The target is a calcium-binding protein from Bradyrhizobium.

Target sequence, possibly a single domain: MTNQIGQDVITANGGSDQFNFVGFGSQAIINGPAHVDIVDHSTGLTVTVNSGNQIDTISGFGHDPLGVIDLANGAGNYHSVADIMSALRSDGHGGTVLALGSGPDAGSIDFVDAAISQLHASNFAIV

Starting nanobody, numbered sequentially like the target: QVQLQESGGGLVQAGGSLRLSCAASGNTSSILLMGWYRQAPGKEREFVAAIRKYGATLYADSVKGRFTISRDNAKNTVYLQMNSLKPEDTAVYYCASGGLAYWGQGTQVTVSS

Here is the predicted structure of the unmutated complex.
């Protein structure tokens, strides 16, 4: 392991993509309606979500205590991190889901393999 | 596109303290995470501590309570205050910045018994 393994910044602009992050302080920027599968084997991954109508999954996030989900540009229509924390629900399979708004067009983020107890206020920001 | 310069290493007796610094230059506006790794002779590089631009920190269990990471965003500089040093803390300490894993050249810390 002599060099970086992951990418510095990955931008997804719609469609379906899968990314595997290794390393330190990587970023995923998700724009527009996209379905992004993220595998987080890194330290301090930042995932920036710019839309409330996309469906994303993230595995490994519960083992990345410095990982952050940035809800940007009104994504999910959350107004505080406390509201985000109150909205977390079990996905029924050992993970946690966060709805990105309400109504039939709302997206979601599924933190596969992360129980609600593994997610903390410091893992979320509204930007 | 980011350059990292570590400083502050040296020789110290067990129980003593050192303060490491890492100044970042170049395209620093996108750096969200900075931290420290260390590598002792014959061992793999291991995580020590990290700090987000706006406050959250993480420490390896072996240093928790003894080391403190802090950051001066105006200077793009991260610090590692190392107290109660032990011989097993002897290593080359590397600064890391987020995005691409940029590494400094390392600074030697030697803790004598």
């Amino acid at each position: 392991m002599t060099n970086q393994i992951g990418q510095d910044v990955i931008t997804a602009n719609g469609g379906s993509d899968q990314f595997n992050f290794v390393g330190f302080g990587s970023q995923a920027i998700i724009n527009g309606p996209a379905h992004v599968d993220i595998v987080d084997h890194s330290t301090g991954l930042t995932v920036t979500v710019n839309s409330g109508n996309q469906i994303d999954t993230i595995s490994g996030f519960g083992h990345d205590p410095l990982g952050v989900i940035d809800l940007a540009n009104g994504a999910g229509n959350y107004h505080s991190v406390a509201d985000i924390m109150s909205a977390l629900r079990s996905d029924g399979h050992g993970g946690t889901v966060l709805a990105l708004g309400s109504g039939p067009d709302a997206g979601s983020i599924d933190f596969v393999d992360a129980a609600i107890s593994q997610l903390h206020a410091s893992n979320f920001a509204i930007v | 596109q980011v350059q990292l310069q570590e400083s502050g290493g040296g020789l110290v007796q067990a129980g003593g303290s050192l303060r490491l610094s890492c100044a970042a230059s170049g395209n620093t506006s996108s750096i969200l995470l900075m931290g420290w790794y260390r590598q002792a002779p014959g061992k793999e590089r291991e995580f020590v501590a990290a700090i987000r631009k706006y406050g959250a920190t993480l420490y390896a269990d072996s240093v928790k309570g003894r080391f403190t990471i802090s950051r001066d965003n105006a200077k793009n500089t991260v610090y590692l205050q190392m107290n109660s040093l032990k011989p097993e803390d002897t290593a080359v300490y590397y600064c890391a910045s987020g995005g691409l894993a940029y590494w400094g050249q390392g600074t030697q810390v030697t803790v004598s018994s």

All the structures and binding outcomes here come from computation, and none has been measured.

If the binder changes arginine 52 to methionine and leucine 100 to lysine, its complex with the target is predicted to form far less readily. Binder Arg52 normally hydrogen-bonds to the target's Thr46 and the backbone of Gly44, Leu45 and Leu66, while resting against Val68. Methionine cannot donate those bonds, a likelier problem than replacing the loosely engaged Leu100. The variant finds no reliable placement, so the starting design stays.

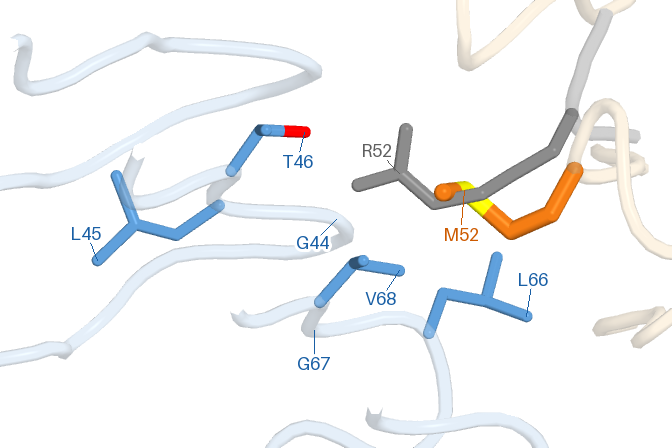
Arginine 52 to methionine near target Gly44, Leu45, Thr46 and Leu66, with the old side chain gray, the new one orange and target residues blue. In every panel, a dashed line is a polar contact in that particular model; the discussion ignores those that don't recur across predictions.

Benchmarked against the starting design, a variant with alanine 50 to lysine, leucine 58 to tryptophan and leucine 100 to glutamate ranks far lower for predicted binding. Binder Ala50 lies against target Phe24, and Leu58 against target Pro65 and Leu66. Added charge and bulk may disturb these nonpolar contacts, but no clear complex emerges to show how.

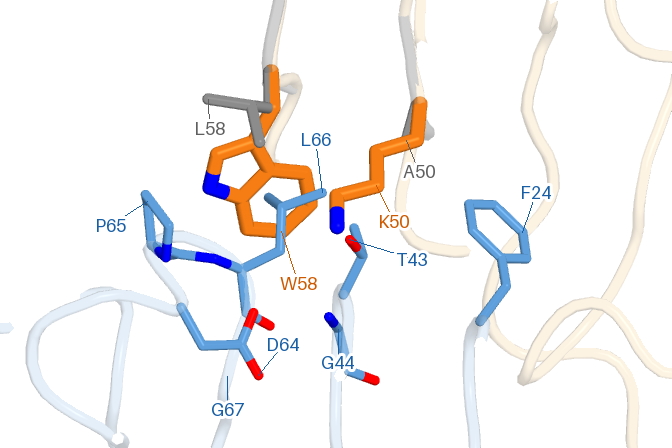
Alanine 50 to lysine and leucine 58 to tryptophan, overlaid on the earlier pose near target Phe24, Pro65 and Leu66.

In this binder, threonine 57 to glutamine, glycine 99 to serine and alanine 101 to phenylalanine leave predicted binding about the same. Position 57 still only grazes target Leu66. Position 99, in the binder's CDR3 loop, trades a backbone hydrogen bond with target Gly25 for bonds with Asp8 and Phe24, and binder Phe101 settles against target Gly6. The rearrangement brings no evident gain and is not kept.

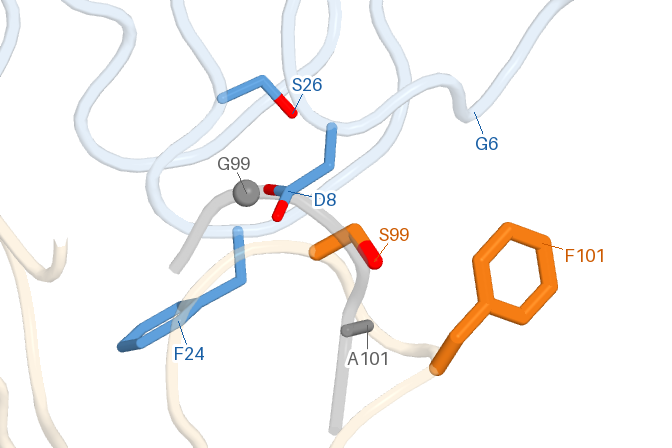
Glycine 99 to serine and alanine 101 to phenylalanine near target Gly6, Asp8 and Phe24, with the old binder overlaid on the new pose.

Together, glycine 35 to threonine, arginine 52 to phenylalanine, serine 97 to glycine and glycine 98 to arginine probably leave the binder holding the target far less tightly. Phenylalanine cannot replace binder Arg52's hydrogen bonds, and the other positions all border target Phe24, where space may be limited. With no dependable structure, the causes cannot be separated.

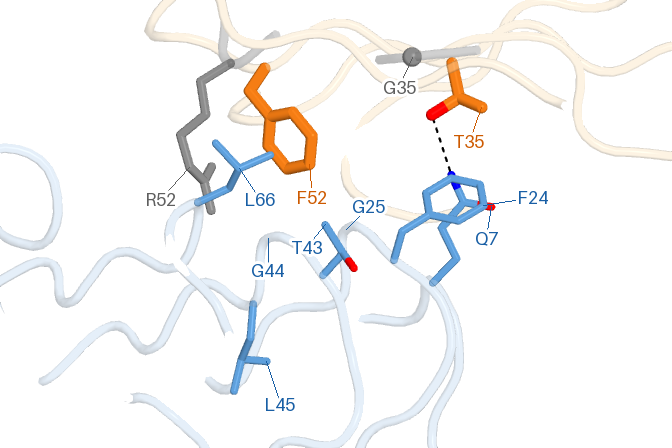
Arginine 52 to phenylalanine and glycine 35 to threonine near target Phe24, Gly44 and Leu66.

If the binder takes leucine 32 to lysine, leucine 33 to isoleucine, leucine 58 to aspartate and glycine 98 to proline, the complex is expected to form more readily. Binder Lys32 gives up packing against target Gln27 and Thr46 for a salt bridge with Asp70. Binder Ile33 keeps target Phe24 and exchanges Gly25 and Gly44 for Leu66, while Asp58 retains the contacts with target Pro65 and Leu66. Pro98 presses on target Phe24 and Gly25, which glycine only brushed, and its ring may stiffen CDR3. The substitutions share the credit and become the best design so far.

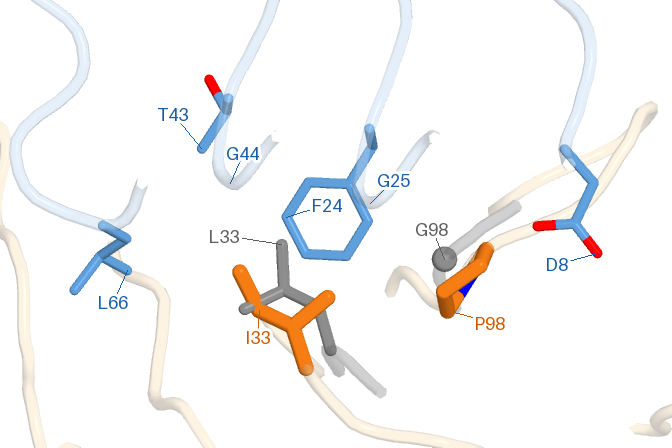
Leucine 33 to isoleucine and glycine 98 to proline near target Phe24, Gly25 and Leu66.

Compared with that design, the variant with leucine 100 to valine and alanine 101 to asparagine ranks higher for predicted binding. Neither old residue engaged the target much. Now the binder's backbone at Val100, Ser97 and Gly99 hydrogen-bonds to target Gln7, and Asn101 pairs backbone to backbone with target Ile5. Binder Glu44 also meets target Met1. Since the new bonds use the binder's main chain, the substitutions may work by letting CDR3 lie along the target's N-terminal segment. Both are carried forward.

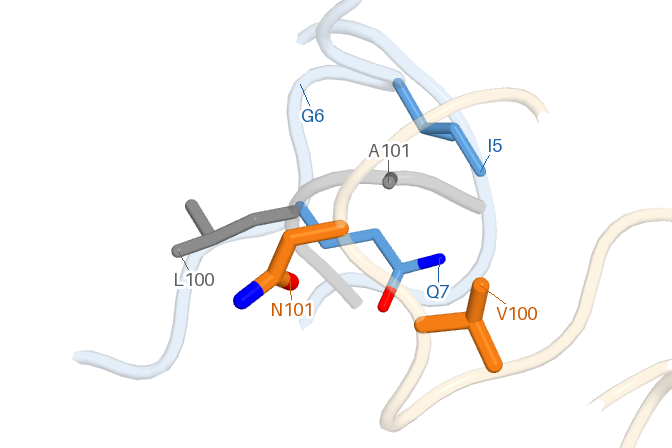
Leucine 100 to valine and alanine 101 to asparagine beside target Ile5, Gly6 and Gln7.

In this binder, glycine 35 to phenylalanine and valine 100 to glutamine sharply reduce predicted binding, and no convincing complex appears. An aromatic ring in place of binder Gly35 could crowd target Phe24. Glutamine can in principle make Val100's backbone bond to target Gln7, though it may favor a different loop shape.

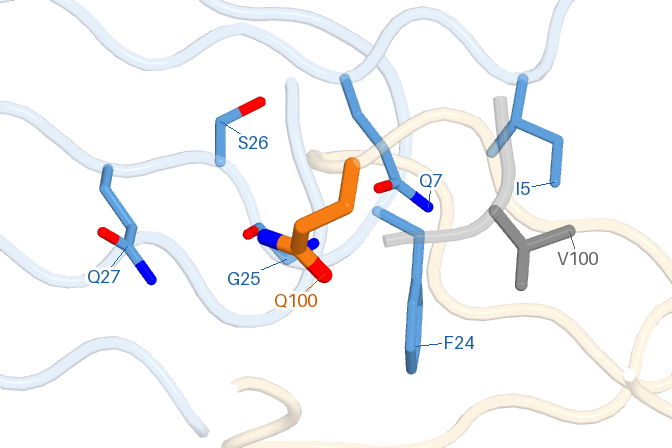
Valine 100 to glutamine, overlaid on the earlier pose near target Ile5, Gln7 and Phe24.

Isoleucine 33 to leucine, arginine 52 to leucine, alanine 96 to valine and asparagine 101 to isoleucine probably leave the binder gripping less tightly. Binder Leu52 still touches target Leu66 but loses arginine's hydrogen bonds. Leu33 and Val96 both stay against target Phe24, though Leu33 lets go of Leu66. Binder Ile101 drops the pairing with target Ile5, and the bonds from Ser97 and Val100 to target Gln7 vanish, as does the Met1 contact. Nonpolar packing seems unable to make up for these losses.

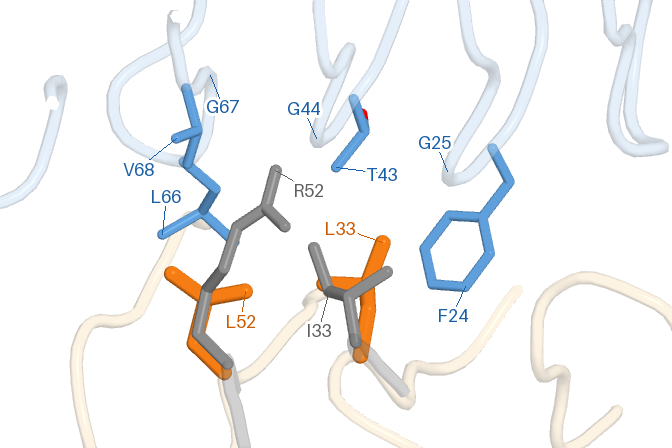
Arginine 52 to leucine and isoleucine 33 to leucine near target Phe24, Gly44 and Leu66.

If the binder undergoes glycine 35 to tyrosine and asparagine 101 to threonine, the complex is predicted to form much less readily. Its position on the target becomes uncertain. Tyrosine again puts a large ring beside target Phe24, while threonine might upset the backbone pairing with target Ile5.

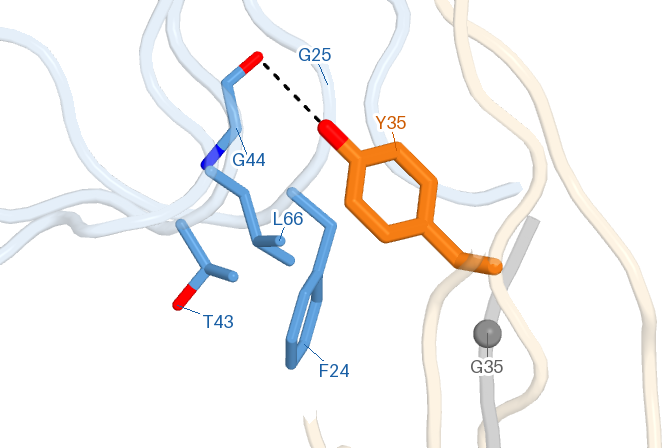
Glycine 35 to tyrosine near target Phe24, Gly25 and Thr43.

Against the best design so far, a variant with arginine 52 to lysine and proline 98 to valine ranks far lower for computed binding and has no settled pose. Lysine keeps the charge but lacks the broad guanidinium group that lets arginine bridge target Gly44, Thr46 and Leu66. Charge alone may be insufficient, although losing proline's fit against target Phe24 could also explain the drop.

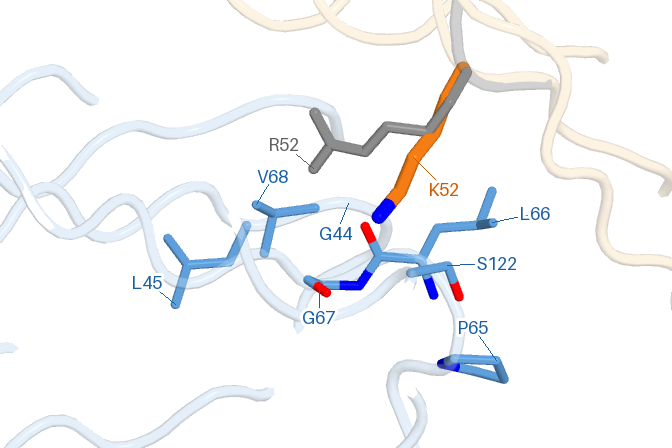
Arginine 52 to lysine, overlaid on the earlier pose near target Gly44, Leu66 and Val68.

In this binder, glycine 35 to serine, arginine 52 to leucine, glycine 99 to isoleucine and tyrosine 102 to phenylalanine greatly weaken predicted binding. Besides giving up Arg52, the binder loses Tyr102's hydroxyl, the likely source of its hydrogen bond to target Gln4. It also adds side chains beside target Phe24 and Gln7. No trustworthy structure shows which change matters most.

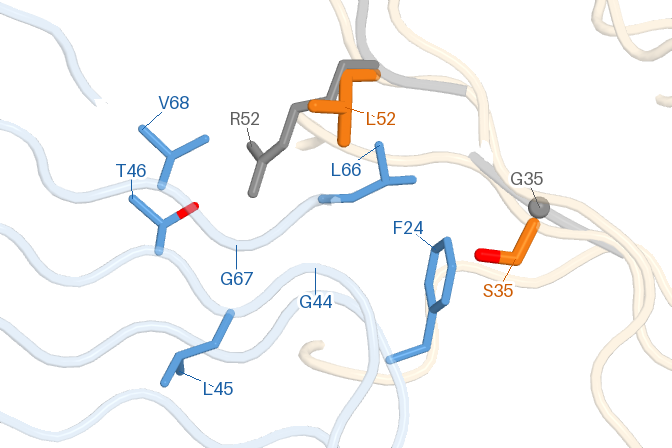
Arginine 52 to leucine and glycine 35 to serine, overlaid on the earlier pose near target Phe24, Thr46 and Leu66.

Isoleucine 51 to valine, arginine 52 to histidine, threonine 57 to phenylalanine and glycine 99 to arginine probably loosen the binder's hold severely. Binder positions 51 and 57 only skim target Leu66, and Gly99 bonds to target Gln7 through its backbone. Suspicion falls on histidine, which may be too short to reach Arg52's partners, but the modelled complex is too uncertain to confirm this.

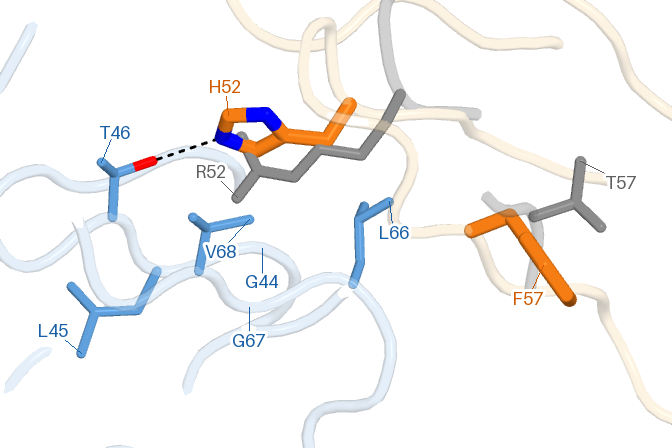
Arginine 52 to histidine and threonine 57 to phenylalanine near target Gly44, Thr46 and Leu66.

If the binder takes alanine 56 to methionine, serine 97 to lysine, proline 98 to valine and tyrosine 102 to arginine, the complex is expected to form far less readily. No reliable arrangement is found, even with Arg52 intact. The CDR3 substitutions replace residues that meet target Gln7, Phe24 and Gln4, so they may unsettle the whole loop. Binder Ala56 had only slight contact with target Leu66 and Ser122.

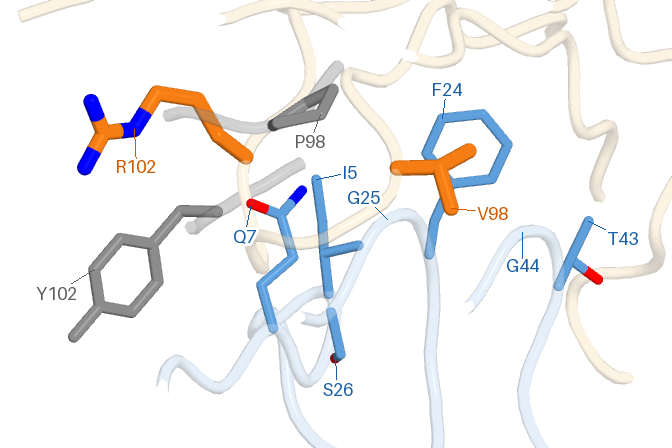
Proline 98 to valine and tyrosine 102 to arginine, overlaid on the earlier pose near target Ile5, Gln7 and Phe24.

Set beside the best design so far, the variant with isoleucine 51 to aspartate, arginine 52 to tyrosine and tyrosine 102 to valine ranks much lower for predicted binding, without a credible pose. A tyrosine hydroxyl is unlikely to reproduce Arg52's network, and valine cannot offer target Gln4 a side-chain hydrogen bond. Aspartate also puts charge at a position that usually faces a nanobody's core.

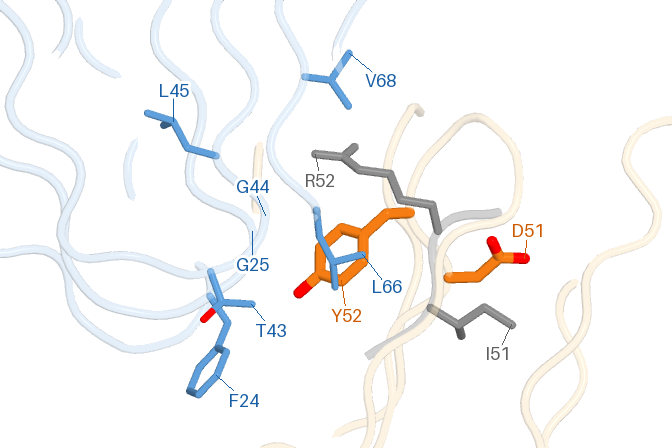
Arginine 52 to tyrosine and isoleucine 51 to aspartate near target Gly44, Leu66 and Val68.

In this binder, alanine 50 to valine, alanine 96 to tryptophan and valine 100 to tryptophan cut predicted binding steeply. Both alanines sit against target Phe24, and Val100 lies beside target Gln7. Every substitution adds bulk, so crowding is plausible, though no well-defined complex is available to show it.

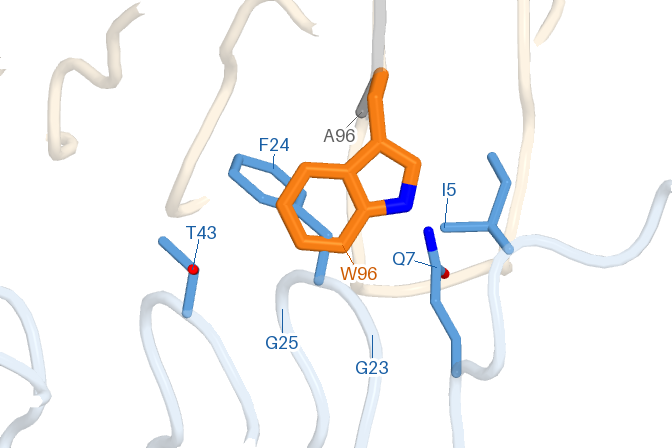
Alanine 96 to tryptophan, overlaid on the earlier pose near target Gly23, Phe24 and Gly25.

Tyrosine 54 to serine, alanine 56 to valine and glycine 99 to phenylalanine probably leave the binder holding the target more tightly. Binder Val56 packs against target Leu66 and Ser122, which alanine hardly reached. Position 99 moves its backbone hydrogen bond from target Gln7 to Asp8, and binder Val100 gains contact with target Ile5, although Ser97 loses its bond to Gln7. Position 54 makes no lasting contact either way. Fuller packing may explain the gain, and all three substitutions are kept.

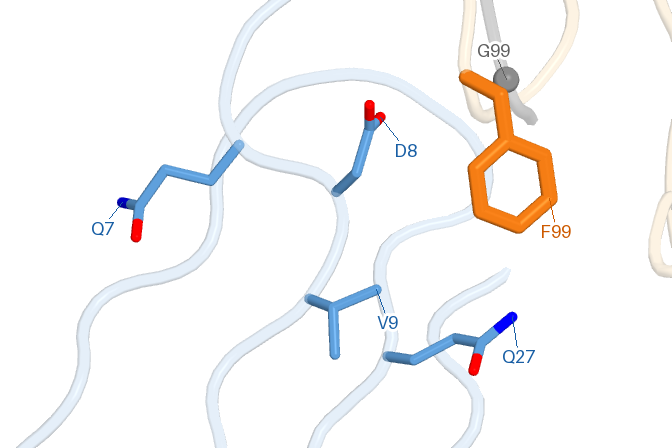
Glycine 99 to phenylalanine near target Gln7, Asp8, Val9 and Gln27.

If this binder undergoes arginine 52 to leucine and proline 98 to methionine, the complex is predicted to form far less readily, and its placement becomes unclear. Leucine cannot supply arginine's bonds to target Gly44, Leu45, Thr46 and Leu66, and flexible methionine may not reproduce proline's fit against target Phe24 and Gly25.

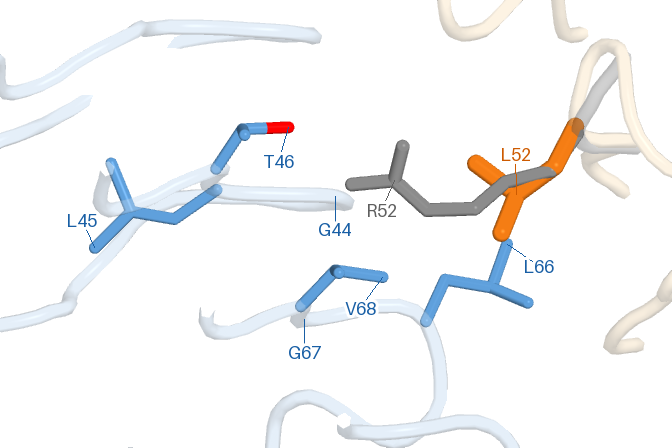
Arginine 52 to leucine, overlaid on the earlier pose near target Gly44, Leu45, Thr46 and Leu66.

The best design overall combines the substitutions from rounds 5, 6 and 16. Its predicted binding is far better than the starting design's, with moderate confidence in the modelled interface.

Final sequence: QVQLQESGGGLVQAGGSLRLSCAASGNTSSIKIMGWYRQAPGKEREFVAAIRKSGVTDYADSVKGRFTISRDNAKNTVYLQMNSLKPEDTAVYYCASPFVNYWGQGTQVTVSS

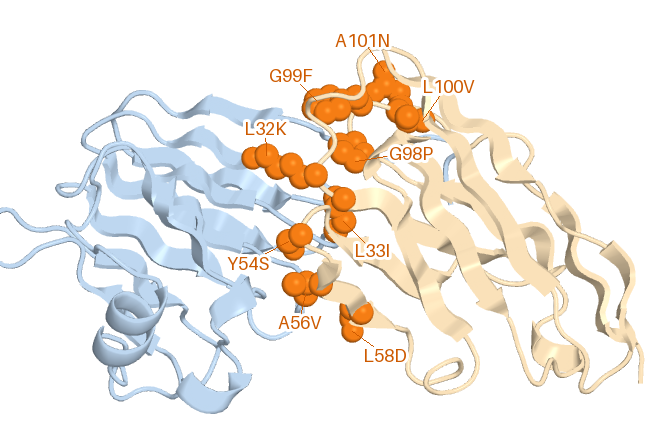
The whole final complex, with the target pale blue, the binder pale orange and side chains that differ from the start as orange spheres.

The predictions favor a binder that surrounds target Phe24 with snug, largely nonpolar residues: Ile33, Tyr37, Ala50, Ala96 and Pro98. They also favor arginine at binder position 52, hydrogen-bonding to target Thr46 and the backbone of Gly44, Leu45 and Leu66. Around that core, binder Lys32 supplies a positive charge for target Asp70, Val56 offers modest nonpolar bulk to target Leu66 and Ser122, and Asp58 rests against target Pro65 and Leu66.

Along the target's N-terminal segment, the predictions favor a loop that presents its backbone. Binder Phe99 bonds to target Asp8, Asn101 to Ile5 and the framework residue Trp103 to Asn3, while binder Val100 and Tyr102 pack against target Ile5 and Gln4.

They argue against replacing binder Arg52, Pro98 or Tyr102, adding a side chain at Gly35, putting large residues at positions 50 and 96, and placing charged or long residues at position 100. Every one of those changes came with other substitutions, so each warning is an inference, best supported at the repeatedly varied positions 52 and 35.